Substitutions in a minibinder against a Leptospira OmpA family protein

The target is an OmpA family protein from Leptospira interrogans.

Target sequence: MFDHNSSELKQEAKLELKRIASVLKKYADREIRISGHTDNSGGEEYNRKLSRERALSVLKELRDEQGLEEKRMSYEGYGKSKPIADNSTIQGRQKNRRVDITIVME

Starting binder sequence: SKKDYPEIRFRTFFGFEGDKDENEEEERRVKVGSKAQGIIAEFLVSEDEETIRKKTEEYIKKHPENADLLRESVKEALKNALQ

Folding the sequences together gives this model.
């Protein structure tokens, strides 16, 4: 039922993160906020944990493979609490399954 | 310039291993979305407005079947990045 949910990044996701990391390195003195989100297909607590684990996986990829300093990064999982699209459609659920990486500006 | 942005945000839709809703159309949208995000990242590093046009045209030449989806995805990625 929910045995397919994972926090392991696909290879194409790692390639995307490499490109994003170039921007993060350009803004070297800025904080980075990593926010995980799910669609509504699971329980609230399960989804919050999953989304937090996914945000952590992104942090680890940026730290370990892209050389970003961990002290610049914070992470949080919001589960299904912040939808940006209609969960009743496949496309909406796909949009809600996301990780936001934010460079904090002044 | 980039100093005028209130924040820079990358809204990524890339999949994780084992997502159960993934199918051929979802895979296509993820791949094209990932390419769009990369184009915006290259633009933010280069600060060259032509980067978006050139990289978009380059991809479409190789993958004309994804032209509309890529153009839509690039516009969305830029909006999300510069909100």
């Amino acid at each position: 039922m929910f045995d397919h949910n994972s926090s392991e990044l696909k290879q194409e996701a790692k390639l995307e993160l490499k490109r994003i990391a170039s921007v993060l390195k350009k803004y070297a003195d800025r904080e980075i906020r990593i926010s995980g989100h799910t669609d509504n297909s699971g329980g609230e607590e399960y989804n919050r944990k999953l989304s937090r684990e996914r945000a952590l996986s992104v942090l680890k990829e940026l730290r370990d493979e892209q050389g970003l300093e961990e002290k610049r990064m914070s992470y949080e999982g919001y589960g299904k609490s912040k939808p940006i699209a209609d969960n009743s459609t496949i496309q909406g659920r796909q949009k809600n399954r996301r990780v936001d990486i934010t460079i904090v500006m002044e | 310039s980039k100093k005028d942005y209130p924040e820079i945000r990358f809204r990524t839709f890339f999949g994780f291993e084992g997502d159960k809703d993934e199918n051929e159309e979802e895979e296509r949208r993820v791949k094209v979305g990932s390419k769009a995000q990369g184009i915006i990242a290259e633009f933010l590093v280069s600060e060259d407005e032509e980067t978006i046009r050139k990289k978009t045209e380059e991809y479409i030449k190789k993958h004309p079947e994804n032209a509309d989806l890529l153009r839509e995805s690039v516009k969305e990625a830029l909006k999300n990045a510069l909100q």

Every structure and outcome here is computed rather than measured, with each effect judged by comparing predicted interfaces.

1. Q: Should I prioritize V45E when choosing which binders to make?

A: No, predicted binding falls, and the starting binder remains the working design. V45, on the binder's first helix, rests against target S22 and V23. Glutamate keeps the S22 contact and a backbone hydrogen bond to target K26 but loses V23, probably because a charged side chain is a poor partner for that nonpolar residue.

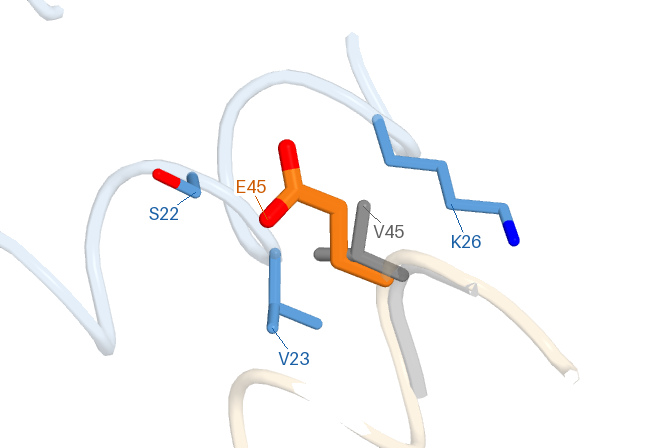
V45E beside target S22, V23 and K26, with the old side chain gray, the new one orange and the target's residues blue. Only one of the repeated predictions is pictured each time, with dashes for its possible hydrogen bonds; the text follows the consensus of the predictions, so the two can differ.

2. Q: I only have budget for mutants predicted to improve binding. Does R11M with E47R qualify?

A: It doesn't; predicted binding drops sharply. R11, on the binder's first strand, lies against target I84 and R98 and forms a salt bridge with target D100, while binder loop residue E47 pairs with target K26. The mutant cannot be placed reliably on the target. Both charge pairs are removed, and arginine may repel K26, but neither substitution can be blamed alone.

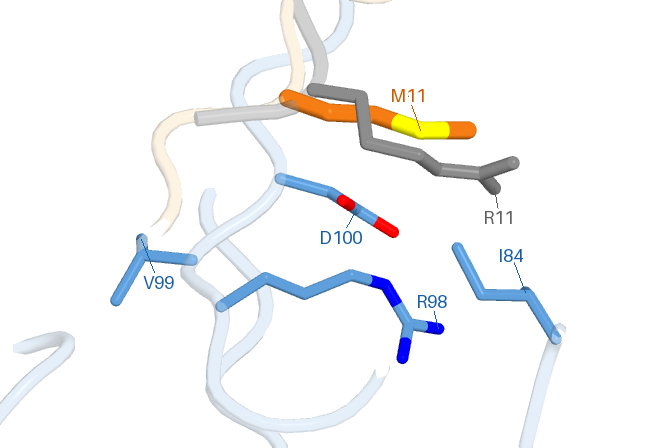
R11M with target I84, R98, V99 and D100.

3. Q: F10W would be expected to impair recognition of the target. True?

A: True, predicted recognition is severely impaired. F10, on the binder's first strand, sits against target I20 and V23 while its backbone hydrogen-bonds to that of target I101. With tryptophan, no dependable binding arrangement emerges. The larger ring may not fit against the target helix without disturbing the strand pairing.

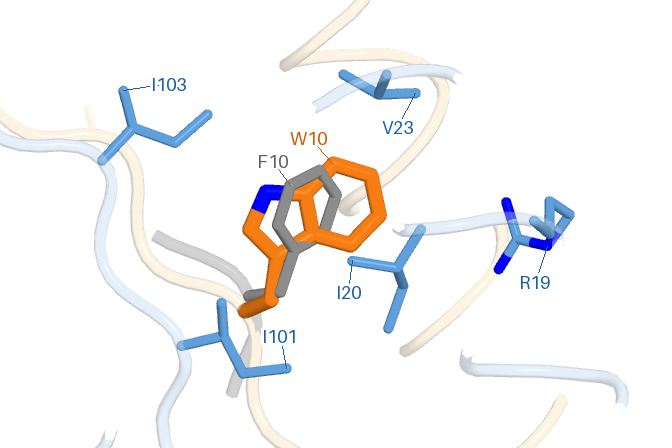
F10W with target I20, V23, I101 and I103.

4. Q: Is the mutant with P6I and F13H predicted to be a poorer binder than the working design?

A: Yes, a far poorer one in the prediction. Both positions lie in binder loops, where P6 grazes target M105 and F13 leans on target K95 and R98. The mutant's position on the target is uncertain. Losing proline's rigidity or phenylalanine's nonpolar surface could each matter, and this pair does not separate them.

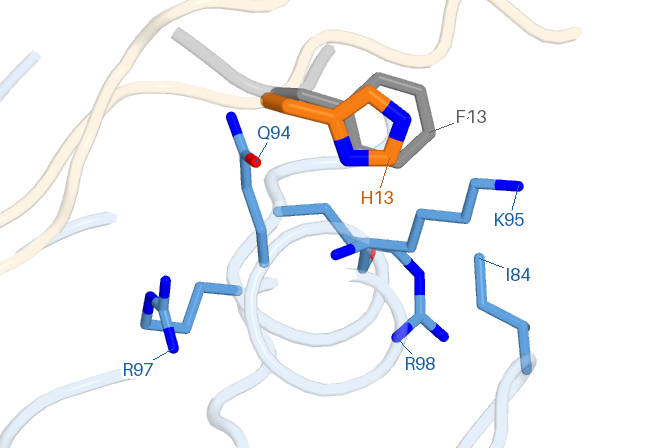
F13H with target Q94, K95, R97 and R98.

5. Q: Should I prioritize F10L?

A: There is no particular reason to; predicted binding is about the same, so F10 stays. Leucine preserves the contacts with target I20 and V23 and the backbone bond to target I101. Elsewhere, binder P6 gains a backbone bond to target M105 and binder R29 meets target Q91, while binder L44 loses its backbone bond to target K26. Taken with F10W, this suggests that a nonpolar side chain of suitable size matters more than an aromatic ring.

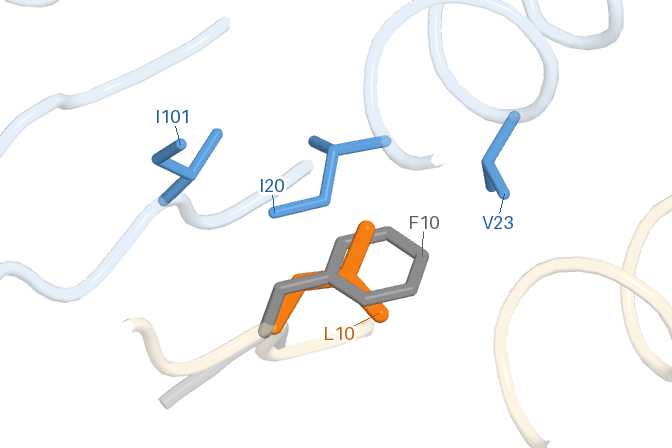
F10L with target I20, V23 and I101.

6. Q: My budget covers only predicted improvements. Does E26V with R29H qualify?

A: It doesn't; computed binding goes down steeply. On the binder's first helix, E26 contacts target I90 and Q94 and forms a salt bridge with target R97, while R29 only brushes target Q91. The mutant yields no trustworthy complex. Valine is short and tends to suit helices poorly, which may contribute, but its effect cannot be separated from that of R29H.

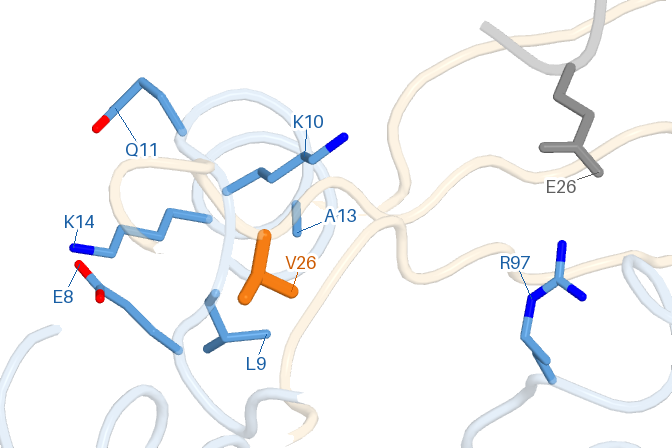
E26V, with the mutant laid onto the earlier design's pose and target E8, L9, K10 and R97 among the residues drawn.

7. Q: T12L with G15E would be expected to impair recognition. True?

A: True, and the predicted loss is large. T12, on the binder's first strand, touches target E16 and hydrogen-bonds to the backbone of target V99 through both its backbone and its side chain. Binder loop residue G15 lightly contacts target K10 and A13. The mutant has no reliable placement. Leucine lacks threonine's hydroxyl, and glutamate adds charge to the loop; either or both could be responsible.

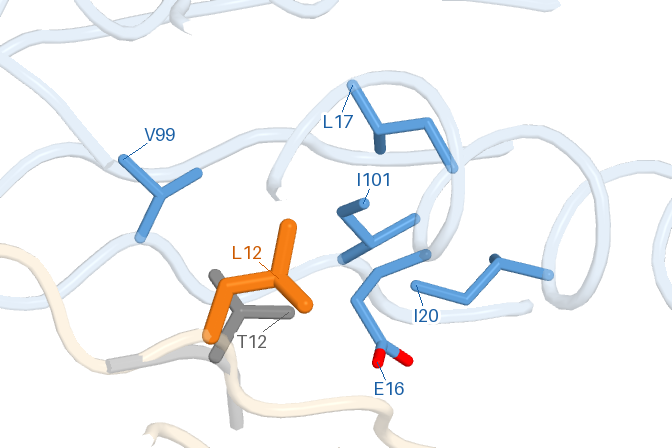
T12L with target E16, L17, I20, V99 and I101.

8. Q: Is the L44E mutant modelled as a poorer binder than the working design?

A: Yes, it is predicted to be much poorer. L44, on the binder's first helix, covers target V23 and makes a backbone hydrogen bond to target K26. With glutamate, the prediction settles on no clear arrangement. As with V45E, the likely cost is placing a charge against the nonpolar patch around V23.

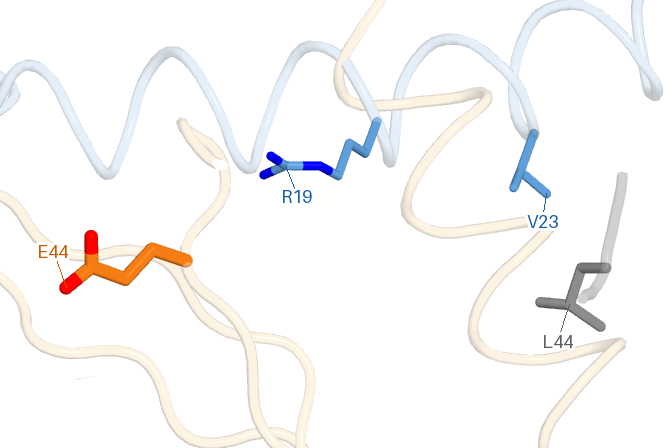
L44E, with the mutant laid onto the earlier design's pose and target R19 and V23 drawn.

9. Q: Should D21F be a priority when I choose what to make?

A: Yes, predicted binding rises, and D21F enters the working design. D21, in a binder loop, forms a salt bridge with target R97, whereas phenylalanine has no consistent target contact. Binder E22 also comes near the like-charged target D39, and binder E26 loses touch with target I90. These contacts do not explain the gain.

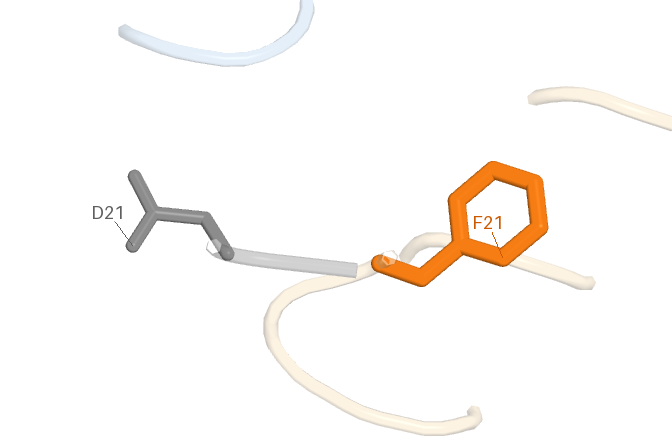
D21F, with the old binder laid onto the new pose and no target residue close enough to draw.

10. Q: I can pay only for predicted gains in binding. Does F16L with E26M qualify?

A: It doesn't; predicted binding is flat, and neither is kept. Binder loop residue F16 contacts target S7, E8, L9, R54 and V99, whereas leucine meets only target R97. Binder F14 also loses target L9 and L17, and binder G15 loses its backbone bond to target K10. On the binder helix, M26 gives up the R97 salt bridge but keeps target Q94 and adds I90 and Q91. That extra packing may offset the losses in the loop.

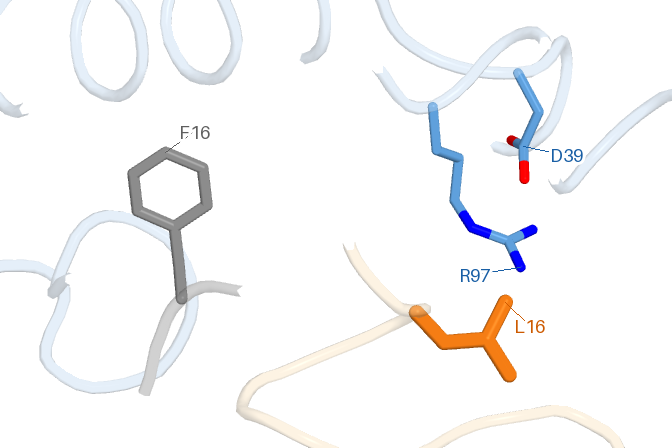
F16L, with the old binder laid onto the new pose and target D39 and R97 drawn.

11. Q: Q37V would be expected to impair recognition. True?

A: Not true; predicted recognition improves, and Q37V joins the working design. Q37, on the binder's first helix, now only skims target E16. Valine sits against both E16 and target I20, and binder E42 gains packing against target R19. A compact nonpolar side chain plausibly suits I20 and the carbon stem of E16 better than a flexible amide does.

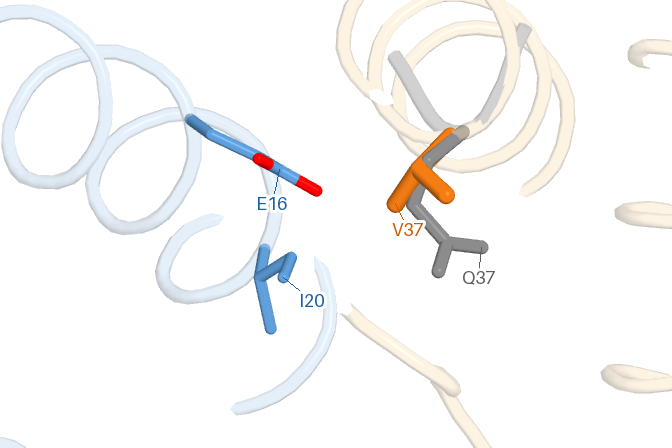
Q37V with target E16 and I20.

12. Q: Is the K2L mutant predicted to be a poorer binder than the working design?

A: No, it is predicted to be better, and K2L is carried forward. K2, in the loop at the binder's N-terminus, has no stable target contact, while leucine reaches target Y27. Binder P6 gains a backbone bond to target M105, though binder E47 loses packing against target K26. Leucine against the aromatic ring may help settle this end of the binder.

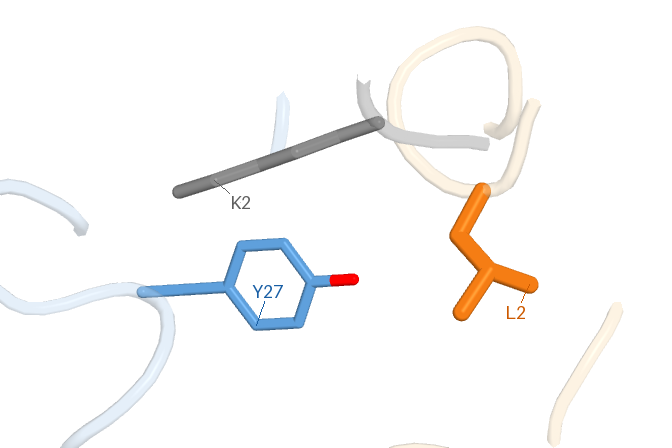
K2L, with the old binder laid onto the new pose and target Y27 drawn.

13. Q: Should I prioritize E42D?

A: Not especially; predicted binding is essentially unchanged, so E42 stays. On the binder's first helix, E42 both lies against target R19 and forms a salt bridge with it. The shorter aspartate keeps only the salt bridge. Binder G38 gains a backbone hydrogen bond to R19, while binder K55 brings a like charge near it. Either acid appears adequate here.

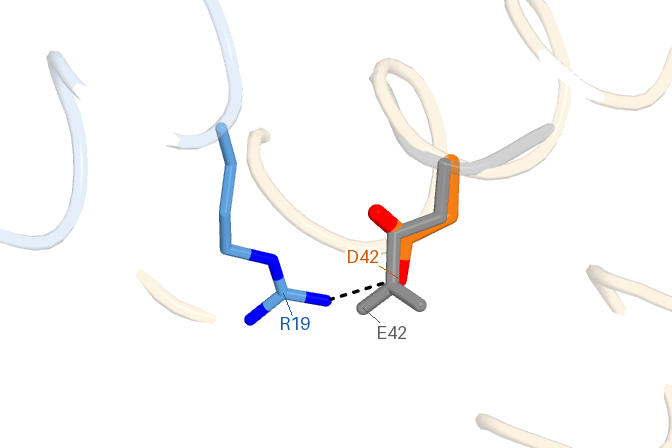
E42D with target R19.

14. Q: With funds only for predicted improvements, does R11N with G38A qualify?

A: It doesn't; computed binding stays level, and the working design is unchanged. On the binder strand, N11 replaces the salt bridge to target D100 with a hydrogen bond. It loses the packing on target I84, R98 and D100, but also removes a positive charge near R98. Binder R9 loses contact with D100, while A38 on the binder helix meets target R19 more fully than glycine does, and binder E76 gains a salt bridge with target K95. Gains and losses may cancel.

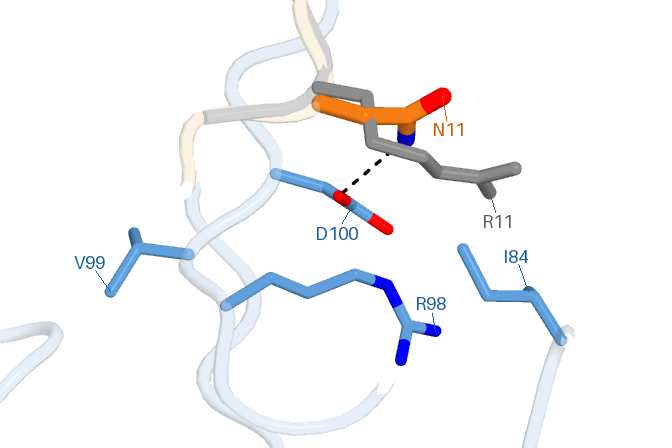
R11N with target I84, R98, V99 and D100.

15. Q: G15Q with K35E would be expected to impair recognition. True?

A: Not true; modelled recognition improves, and both enter the working design. In the binder loop, Q15 keeps the backbone bond to target K10 and adds packing against it. On the binder helix, K35 has no lasting target contact, whereas E35 forms a salt bridge with target R19. Binder F14 gains target V99 and I101, while binder T12 and E42 lose packing on target E16 and R19, respectively. Both the charge pair and the added packing could help, but neither substitution is tested alone.

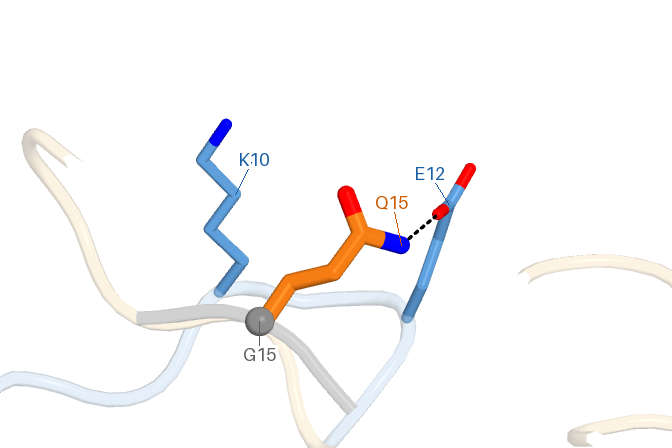
G15Q with target K10 and E12.

16. Q: Is the F16Y mutant predicted to be a poorer binder than the working design?

A: No, it is predicted to be about equivalent, and F16 stays. In the binder loop, tyrosine keeps target S7, E8, L9 and R54 but loses V99. Binder T12 regains target E16, and binder E17 meets target N5. The site seems to accommodate the hydroxyl without benefiting from it.

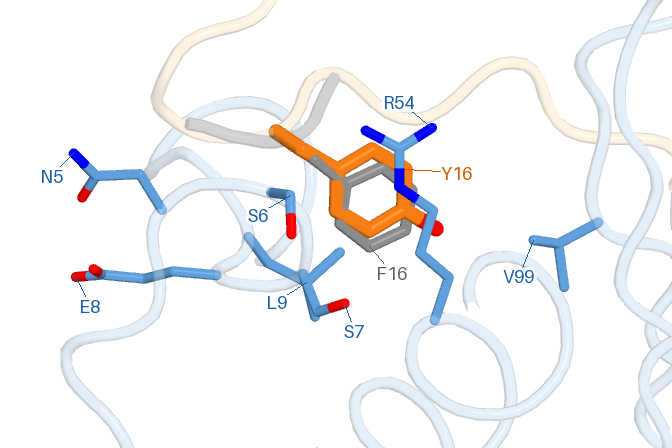
F16Y with target S7, E8, L9, R54 and V99.

The best design overall carries K2L, G15Q, D21F, K35E and Q37V. Its interface is modelled with confidence, and its predicted binding is far better than that of the starting binder.

Final binder sequence: SLKDYPEIRFRTFFQFEGDKFENEEEERRVKVGSEAVGIIAEFLVSEDEETIRKKTEEYIKKHPENADLLRESVKEALKNALQ

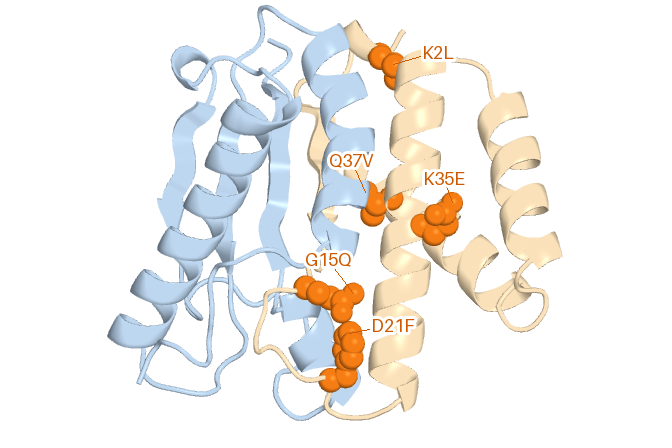
The whole final complex, with the target pale blue, the binder pale orange and the side chains that differ from the start as orange spheres.

Q: What does this target want from a binder?

A: The predictions favor a strand whose backbone pairs with the target's, joining binder P6, I8, F10 and T12 to target M105, I103, I101 and V99. Binder position 10 suits phenylalanine or leucine. In the following loop, binder F14 fills a broad, largely nonpolar site that includes target L9, L17, I20 and V58, and either phenylalanine or tyrosine at binder position 16 covers target S7 to L9.

Along the target helix, the predictions favor nonpolar binder residues at 37, 44 and 45, facing target I20 and V23. The best design also places acids opposite the target's basic residues: binder E35 and E42 by target R19, E47 by target K26, D19 by target R54, and E22 and E26 by target R97. Not every salt bridge appears necessary, since D21F removes one and is favored for reasons the contacts leave unclear. Leucine is favored at binder position 2, although its contact with target Y27 is not evident in the final complex.

The predictions disfavor tryptophan at binder position 10 and glutamate at 44 or 45. They also strongly disfavor R11M with E47R, P6I with F13H, E26V with R29H, and T12L with G15E, though those warnings apply to each pair as a whole.